Side-chain substitutions in a minibinder against an Archaeoglobus reductase assembly protein

A tyrosine in a loop was the most distinctive residue of this site, lying between a helix and a second, partly acidic loop. The target was a reductase assembly protein from Archaeoglobus, possibly a single domain of it, and the binder was a 64-residue minibinder that met it with β-strands. All structures and binding outcomes described here were predicted by computation, and none came from an experiment.

Target sequence: MREHLKLFSLIFSYPDEDKLGKAIALAEGIGLTEIAQTLKQVDIEALQVEYTSLFISSHPSVPCPPYQSYFEEGSVYGKASLRAAELYSKYGLNYVYESEPPDHISVELEFLSMNPELLSDFRDWFLEFAKCVEEKSEIYATFARAFRKFLEKPSKVQS

Starting binder sequence: SFKKVFVYRMEFDPETREHIVTIENVPAEDYELPEGYELIEDEPGRKVYRKEDENGNVTFVVFR

Predicted starting complex, target first:
Amino acid sequence: MREHLKLFSLIFSYPDEDKLGKAIALAEGIGLTEIAQTLKQVDIEALQVEYTSLFISSHPSVPCPPYQSYFEEGSVYGKASLRAAELYSKYGLNYVYESEPPDHISVELEFLSMNPELLSDFRDWFLEFAKCVEEKSEIYATFARAFRKFLEKPSKVQS
Amino acid sequence: SFKKVFVYRMEFDPETREHIVTIENVPAEDYELPEGYELIEDEPGRKVYRKEDENGNVTFVVFR
């Protein structure tokens, strides 16, 4: 579970060579071979262009803004942004100066990779995001489908 | 009554393309809420006010 959350945090972060290498290693280590092969074959500049058009800036609008407050309220810096910042502070994590707001999916996934018991609180909007990405990007569809399938797996209680 | 006020400022710097979140706190007895805030949460032991400026920067004031 932790490794899947970290992998998807890297995948939905702005791509660079370091993140790509780490994502490949994680995908191989957890048996997500199709993801690993896709990441190995992608041109990083093409991935950066697609990331930007899908998540950051596009005309007439950003197709899948990767922020919880957008999906819950239709605004940036909404209630979910505050709740995320409060949650990180409660866990002793200083969110100070970042390239992404507190409720960006990659930031939340990174936090959840260290606190996976809290995933259920985020699952619904993660599913909405995954469905948006799967519909609107050919390059990212493979990643989004894997993420959706991961989120759709039932939790198991083990004694 | 509330013990502390937490002020969360969330800003986007268009030059650096970075998000800046700052958190400050003060005793509730020392704080006076400025004008222009909207109450967005009101629960026992917690009130949250929000204000958005013309640039989309947001301040949250949390009483708890």

In the starting model, that tyrosine, the target's Tyr77, was surrounded by the binder's Met10, His19, Val58 and Phe60. Leu82 on the target helix lay against the binder's Tyr8, Val48, Phe60 and Val62, and the nearby Glu86 formed salt bridges with the binder's Arg46 and Arg64. The binder's second strand ran beside the other target loop, making backbone hydrogen bonds to its Val96 and Glu98. Each trial altered the running best, which was at first the starting design.

Trial 1 made E18K in the second strand, and the variant was predicted to bind worse. The binder's Glu18 had only grazed the target's Tyr97 and Glu98. The lysine rested against Glu98, and the binder's His19 gained contact with the target's Ser99. A positive charge beside an acidic loop would ordinarily look helpful, so the contacts did not explain the result.

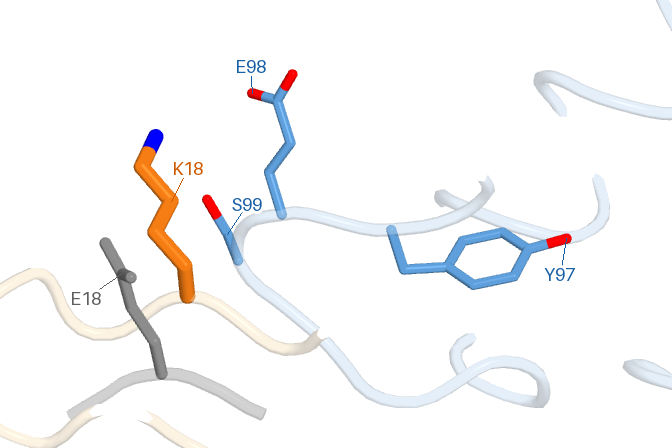
E18K is shown near the target's Tyr97, Glu98 and Ser99, with the old side chain in gray, the new one in orange and target residues in blue. Only one of the repeated predictions is pictured each time, with dashes for its possible hydrogen bonds; the text counts only contacts that most of the models share.

In trial 2, F60L in the fifth strand was strongly disfavored by the calculation. The binder's Phe60 had lain across the target's Tyr77, Gly78 and Leu82, whereas leucine hardly reached any of them. A new contact between the binder's Glu41 and the target's Lys79 did not compensate. Glycine leaves the backbone exposed, and a broad, flat ring probably covered that surface better than a shorter, branched side chain could.

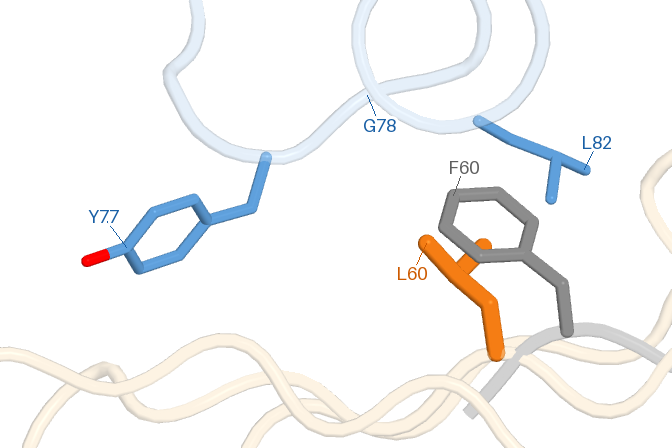
F60L is shown with the target's Tyr77, Gly78 and Leu82.

Trial 3 placed M10Q in the first strand and left the design far less likely to bind, by the model. Methionine had packed against the target's Tyr77 and Ser81. Glutamine still touched Tyr77 and formed a hydrogen bond to Ser81, but the surrounding contacts rearranged. The binder's Phe6 reached the target helix, while its Glu11 lost a backbone hydrogen bond to Tyr77 and its Val21 left the target's Pro102. The new bond may not have repaid the cost of taking a polar amide out of water.

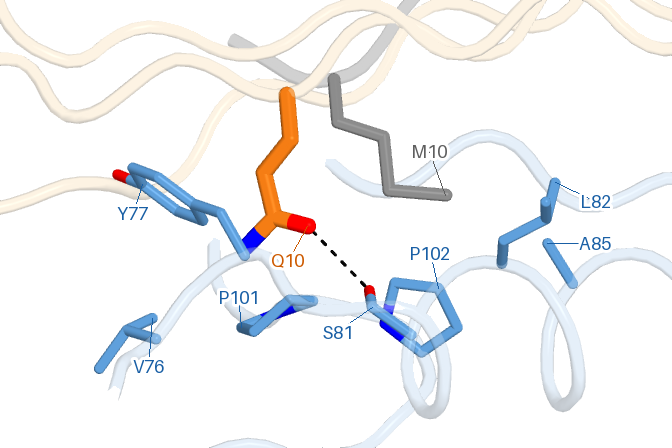
M10Q is shown among the target's Tyr77, Ser81, Leu82 and Pro102.

V48L, in the fourth strand, was predicted to diminish binding in trial 4. Both valine and leucine touched the target's Leu82, so the larger side chain found no new partner. Meanwhile the binder's Arg50 lost its hydrogen bond to the backbone of the target's Val76. The added bulk may have nudged this strand out of place.

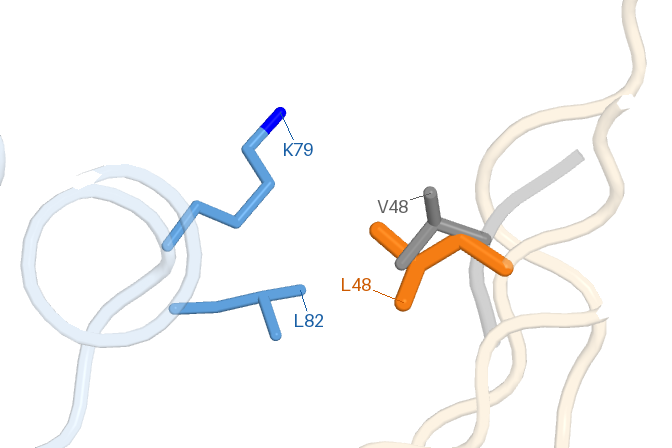
V48L is shown beside the target's Lys79 and Leu82.

Trial 5 introduced E11Y in the first strand, and the variant was predicted to bind better. Position 11 bonded to the target's Tyr77 through its backbone both before and after, and the only gain was elsewhere, between the binder's Glu41 and the target's Lys79. The contacts therefore offered little explanation. Tyrosine suits β-strands better than glutamate does and might have steadied this segment. E11Y was carried forward into the running best.

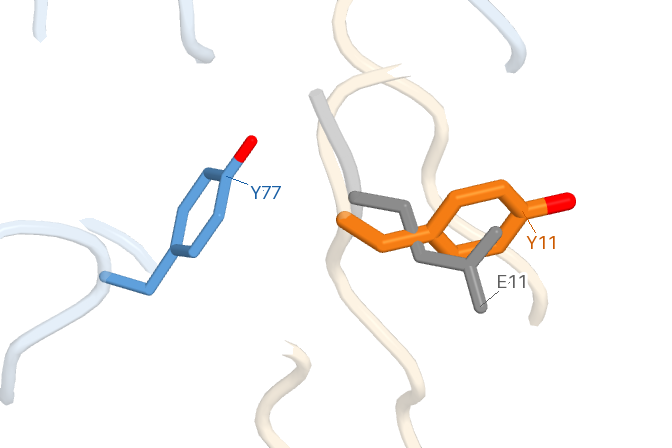
E11Y is shown next to the target's Tyr77.

The calculation strongly disfavored V62Y, the fifth-strand substitution of trial 6. The binder's Val62 had sat against the target's Leu82. Tyrosine instead touched the target's Glu86 and hydrogen-bonded to it, and the binder's Arg64 lost its salt bridge to that glutamate. Giving up both nonpolar packing and a charge pair for a neutral hydrogen bond appeared to be a poor exchange.

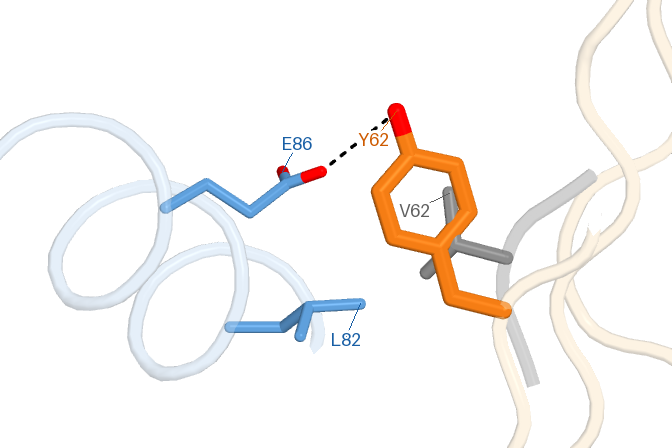
V62Y is shown with the target's Leu82 and Glu86.

In trial 7, H19F in the second strand was predicted to diminish binding greatly. The binder's His19 had hydrogen-bonded to the target's Tyr77 while resting against Glu100 and Pro101. Phenylalanine kept the packing and the backbone pairing with the target's Glu98, but its ring could not form the bond to Tyr77. The binder's Tyr11 also lost its backbone bond to Tyr77, and a salt bridge from the binder's Glu43 to the target's Arg83 disappeared. This suggested that the polar nitrogens of histidine mattered beyond its ring shape.

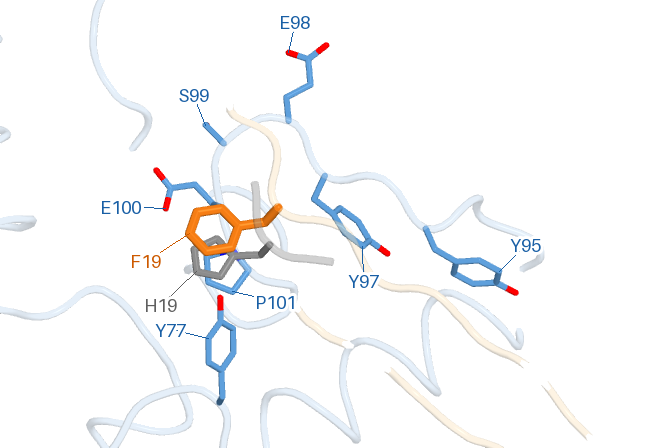
H19F is shown among the target's Tyr77, Glu98, Ser99, Glu100 and Pro101.

Trial 8 tested F60V in the fifth strand, which made the design far less likely to bind, by the model. The binder could not be placed reliably on the target, so no new contacts could be described. As with leucine at this position, the likely cause was the loss of the ring that had spanned the target's Tyr77, Gly78 and Leu82.

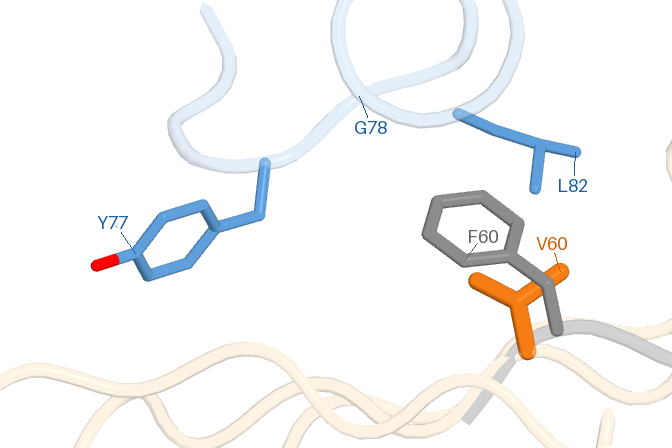
F60V is shown with the target's Tyr77, Gly78 and Leu82.

With V21R in the second strand, the design in trial 9 was predicted to bind much worse. Valine had nestled against the target's Tyr95 and Pro102 while its backbone paired with Val96. Arginine gave these up and reached the target's Asn94, touching it and bonding to its backbone. The binder's Glu18 also came away from the target's Tyr97 and Glu98. A long, charged side chain probably could not fit the compact nonpolar spot, which disturbed the strand's pairing with the loop.

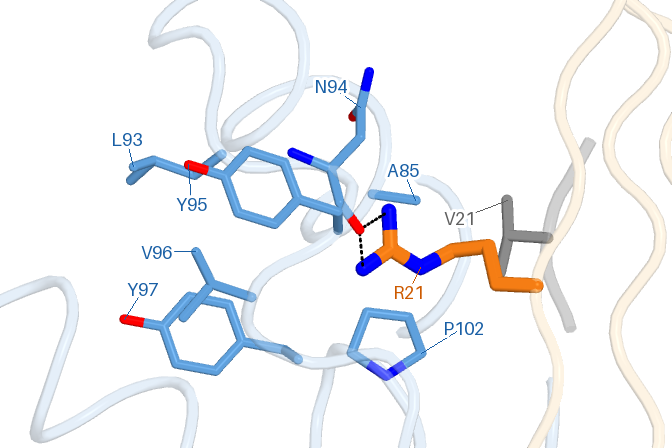
V21R is shown near the target's Asn94, Tyr95, Val96 and Pro102.

Trial 10 made V58Y in the fifth strand and was heavily disfavored by the calculation. The new tyrosine touched the target's Tyr77, as valine had, but its neighbors suffered. The binder's Tyr11 lost its backbone bond to Tyr77, Phe60 lost contact with the same residue, and Arg50 no longer bonded to the target's Val76. The large ring seemed to crowd an already occupied space.

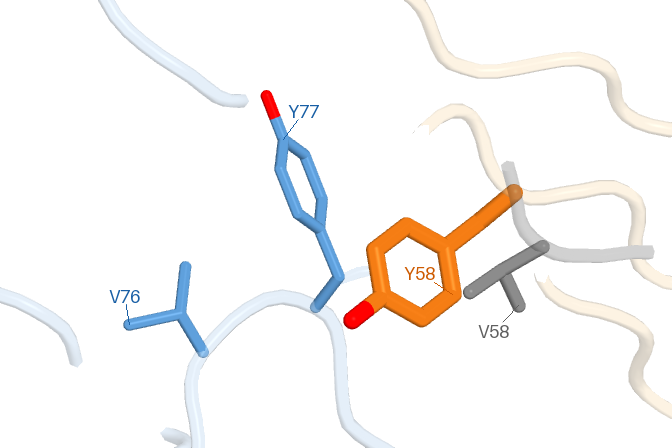
V58Y is shown beside the target's Val76 and Tyr77.

G56I, also in the fifth strand, left the design less likely to bind, by the model, in trial 11. The binder's Gly56 had only brushed the target's Tyr77, and isoleucine added packing against Val76. That gain did not account for the outcome. Glycine permits backbone angles that a β-branched residue resists, so local strain was one possibility.

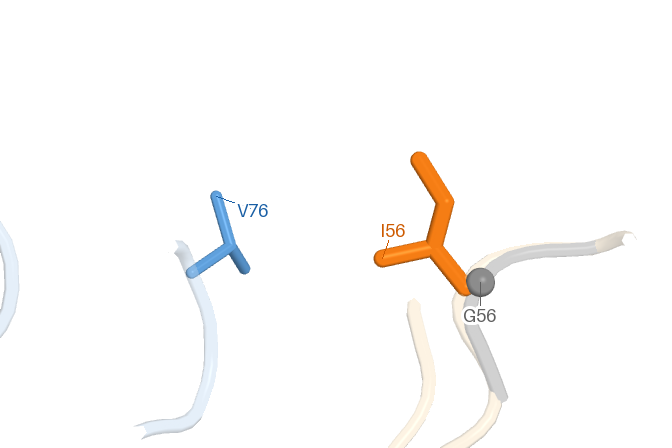
G56I is shown next to the target's Val76.

Trial 12 put H19L in the second strand, and the variant was predicted to bind far worse. Leucine touched the target's Tyr77, Glu100 and Pro101 and kept the backbone pairing with Glu98, but offered no hydrogen bond to Tyr77. The backbone bonds from the binder's Tyr11 to Tyr77 and from its Val21 to Val96 were lost, as was the salt bridge from its Glu41 to the target's Arg83. As with phenylalanine, nonpolar packing apparently could not replace the polar contact.

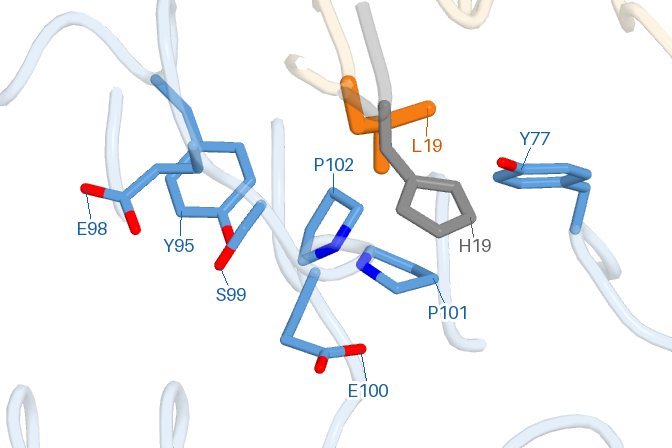
H19L is shown among the target's Tyr77, Glu98, Glu100 and Pro101.

In trial 13, V58A in the fifth strand was predicted to leave binding about the same. Alanine still reached the target's Tyr77, and no other contact changed. The extra methyl groups of valine thus seemed to contribute little. The running best kept Val58.

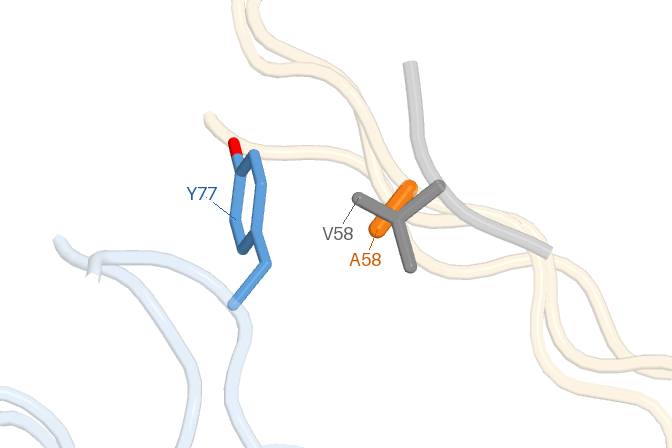
V58A is shown against the target's Tyr77.

Trial 14 tried V58W at the same position, and the calculation strongly disfavored it. Tryptophan touched the target's Tyr77, but the binder's Tyr11 lost its backbone bond there, and its Glu18 parted from the target's Tyr97 and Glu98. Taken with the tyrosine and alanine variants, this pointed to a size limit at position 58, where a smaller side chain was tolerated and large rings displaced neighboring contacts.

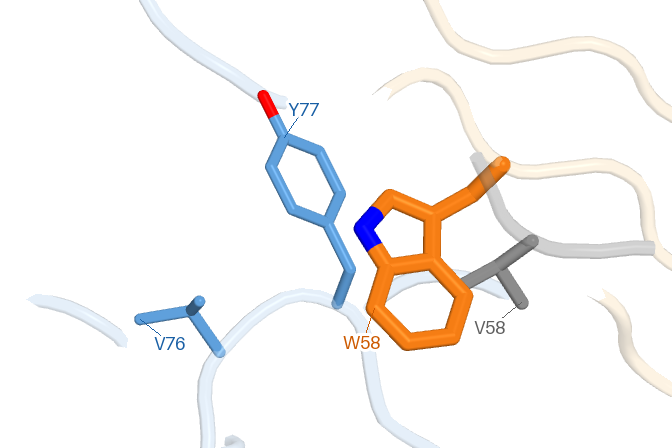
V58W is shown with the target's Val76 and Tyr77.

H19W, in the second strand, was predicted to diminish binding sharply in trial 15. Tryptophan lay against the target's Tyr77, Glu100 and Pro101, and its backbone paired with Tyr97 as well as Glu98. However, the side-chain hydrogen bond to Tyr77 vanished, along with the bonds from the binder's Tyr11, Val21 and Arg50 to the target's Tyr77, Val96 and Val76, respectively. Every replacement for His19 had lost both its bond to Tyr77 and that of Tyr11, suggesting that a small polar ring helped hold the target tyrosine in position.

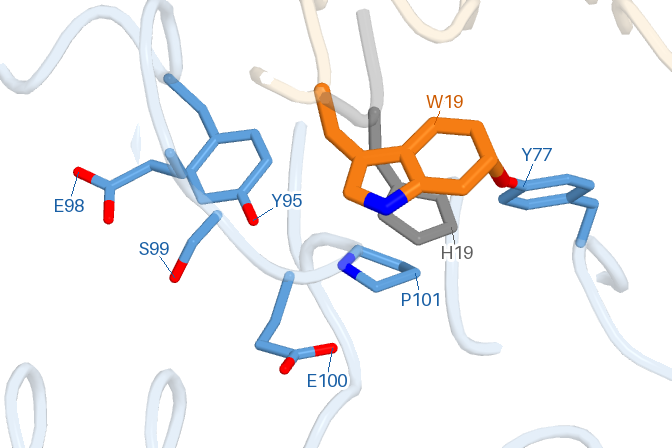
H19W is shown among the target's Tyr77, Glu98, Glu100 and Pro101.

Trial 16 made Y8L in the first strand and was favored by the calculation. Tyrosine had touched the target's Leu82, Ala85 and Glu86, while leucine kept only Leu82 and Ala85. The binder shifted on the target, bringing its Phe6 against that same stretch of helix. In exchange, its Glu18 left the target's Tyr97 and Glu98, and its His19 lost the backbone pairing with Glu98. The smaller side chain may have let the sheet settle onto the helix and made room for Phe6. Y8L was carried forward.

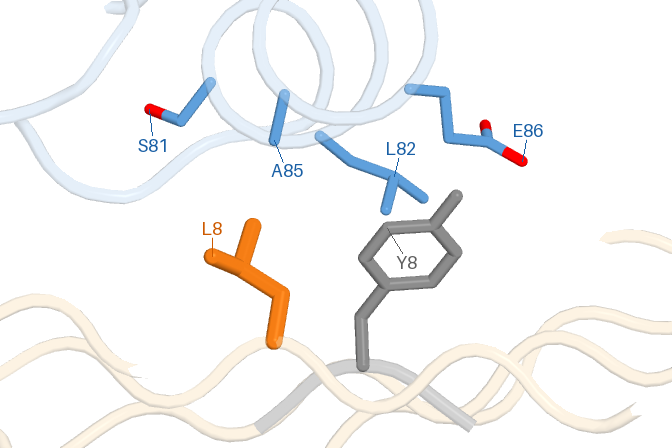
Y8L is shown beside the target's Ser81, Leu82, Ala85 and Glu86.

The best design overall combined E11Y and Y8L. It was predicted to bind far better than the starting design, and its interface was modelled with confidence.

Final binder sequence: SFKKVFVLRMYFDPETREHIVTIENVPAEDYELPEGYELIEDEPGRKVYRKEDENGNVTFVVFR

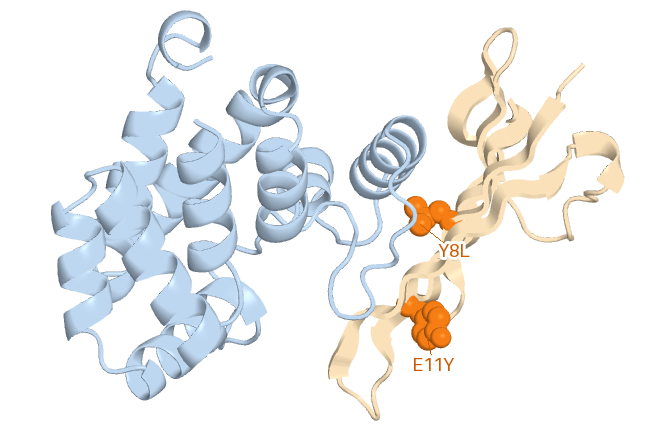
The whole final complex is shown with the target in pale blue, the binder in pale orange and the side chains from Y8L and E11Y as orange spheres.

The predictions favored a binder that enclosed the target's Tyr77 without crowding it. On the binder, this meant histidine at 19 to supply a hydrogen bond, a flexible nonpolar methionine at 10, and a small valine or alanine at 58. The backbone at Tyr11 and Phe12 also bonded to Tyr77 in the final model, and tyrosine was preferred to glutamate at 11. Along the target's acidic loop, the binder's His19 finally paired with the backbone of Ser99, and its compact Val21 rested on Pro102.

On the target helix, the predictions favored nonpolar cover for Leu82 from the binder's Phe6, Leu8, Phe60 and Val62, with the ring at 60 also covering Gly78, and with Arg46 and Arg64 pairing with the target's Glu86. They disfavored smaller aliphatic residues at binder position 60, added bulk at 48, 56, 58 or 62, glutamine at 10, positive residues at 18 or 21, and hydrophobic replacements for His19. A new contact was seldom enough to improve predicted binding, and most of the large predicted losses came with disturbed packing or hydrogen bonds around the target's Tyr77.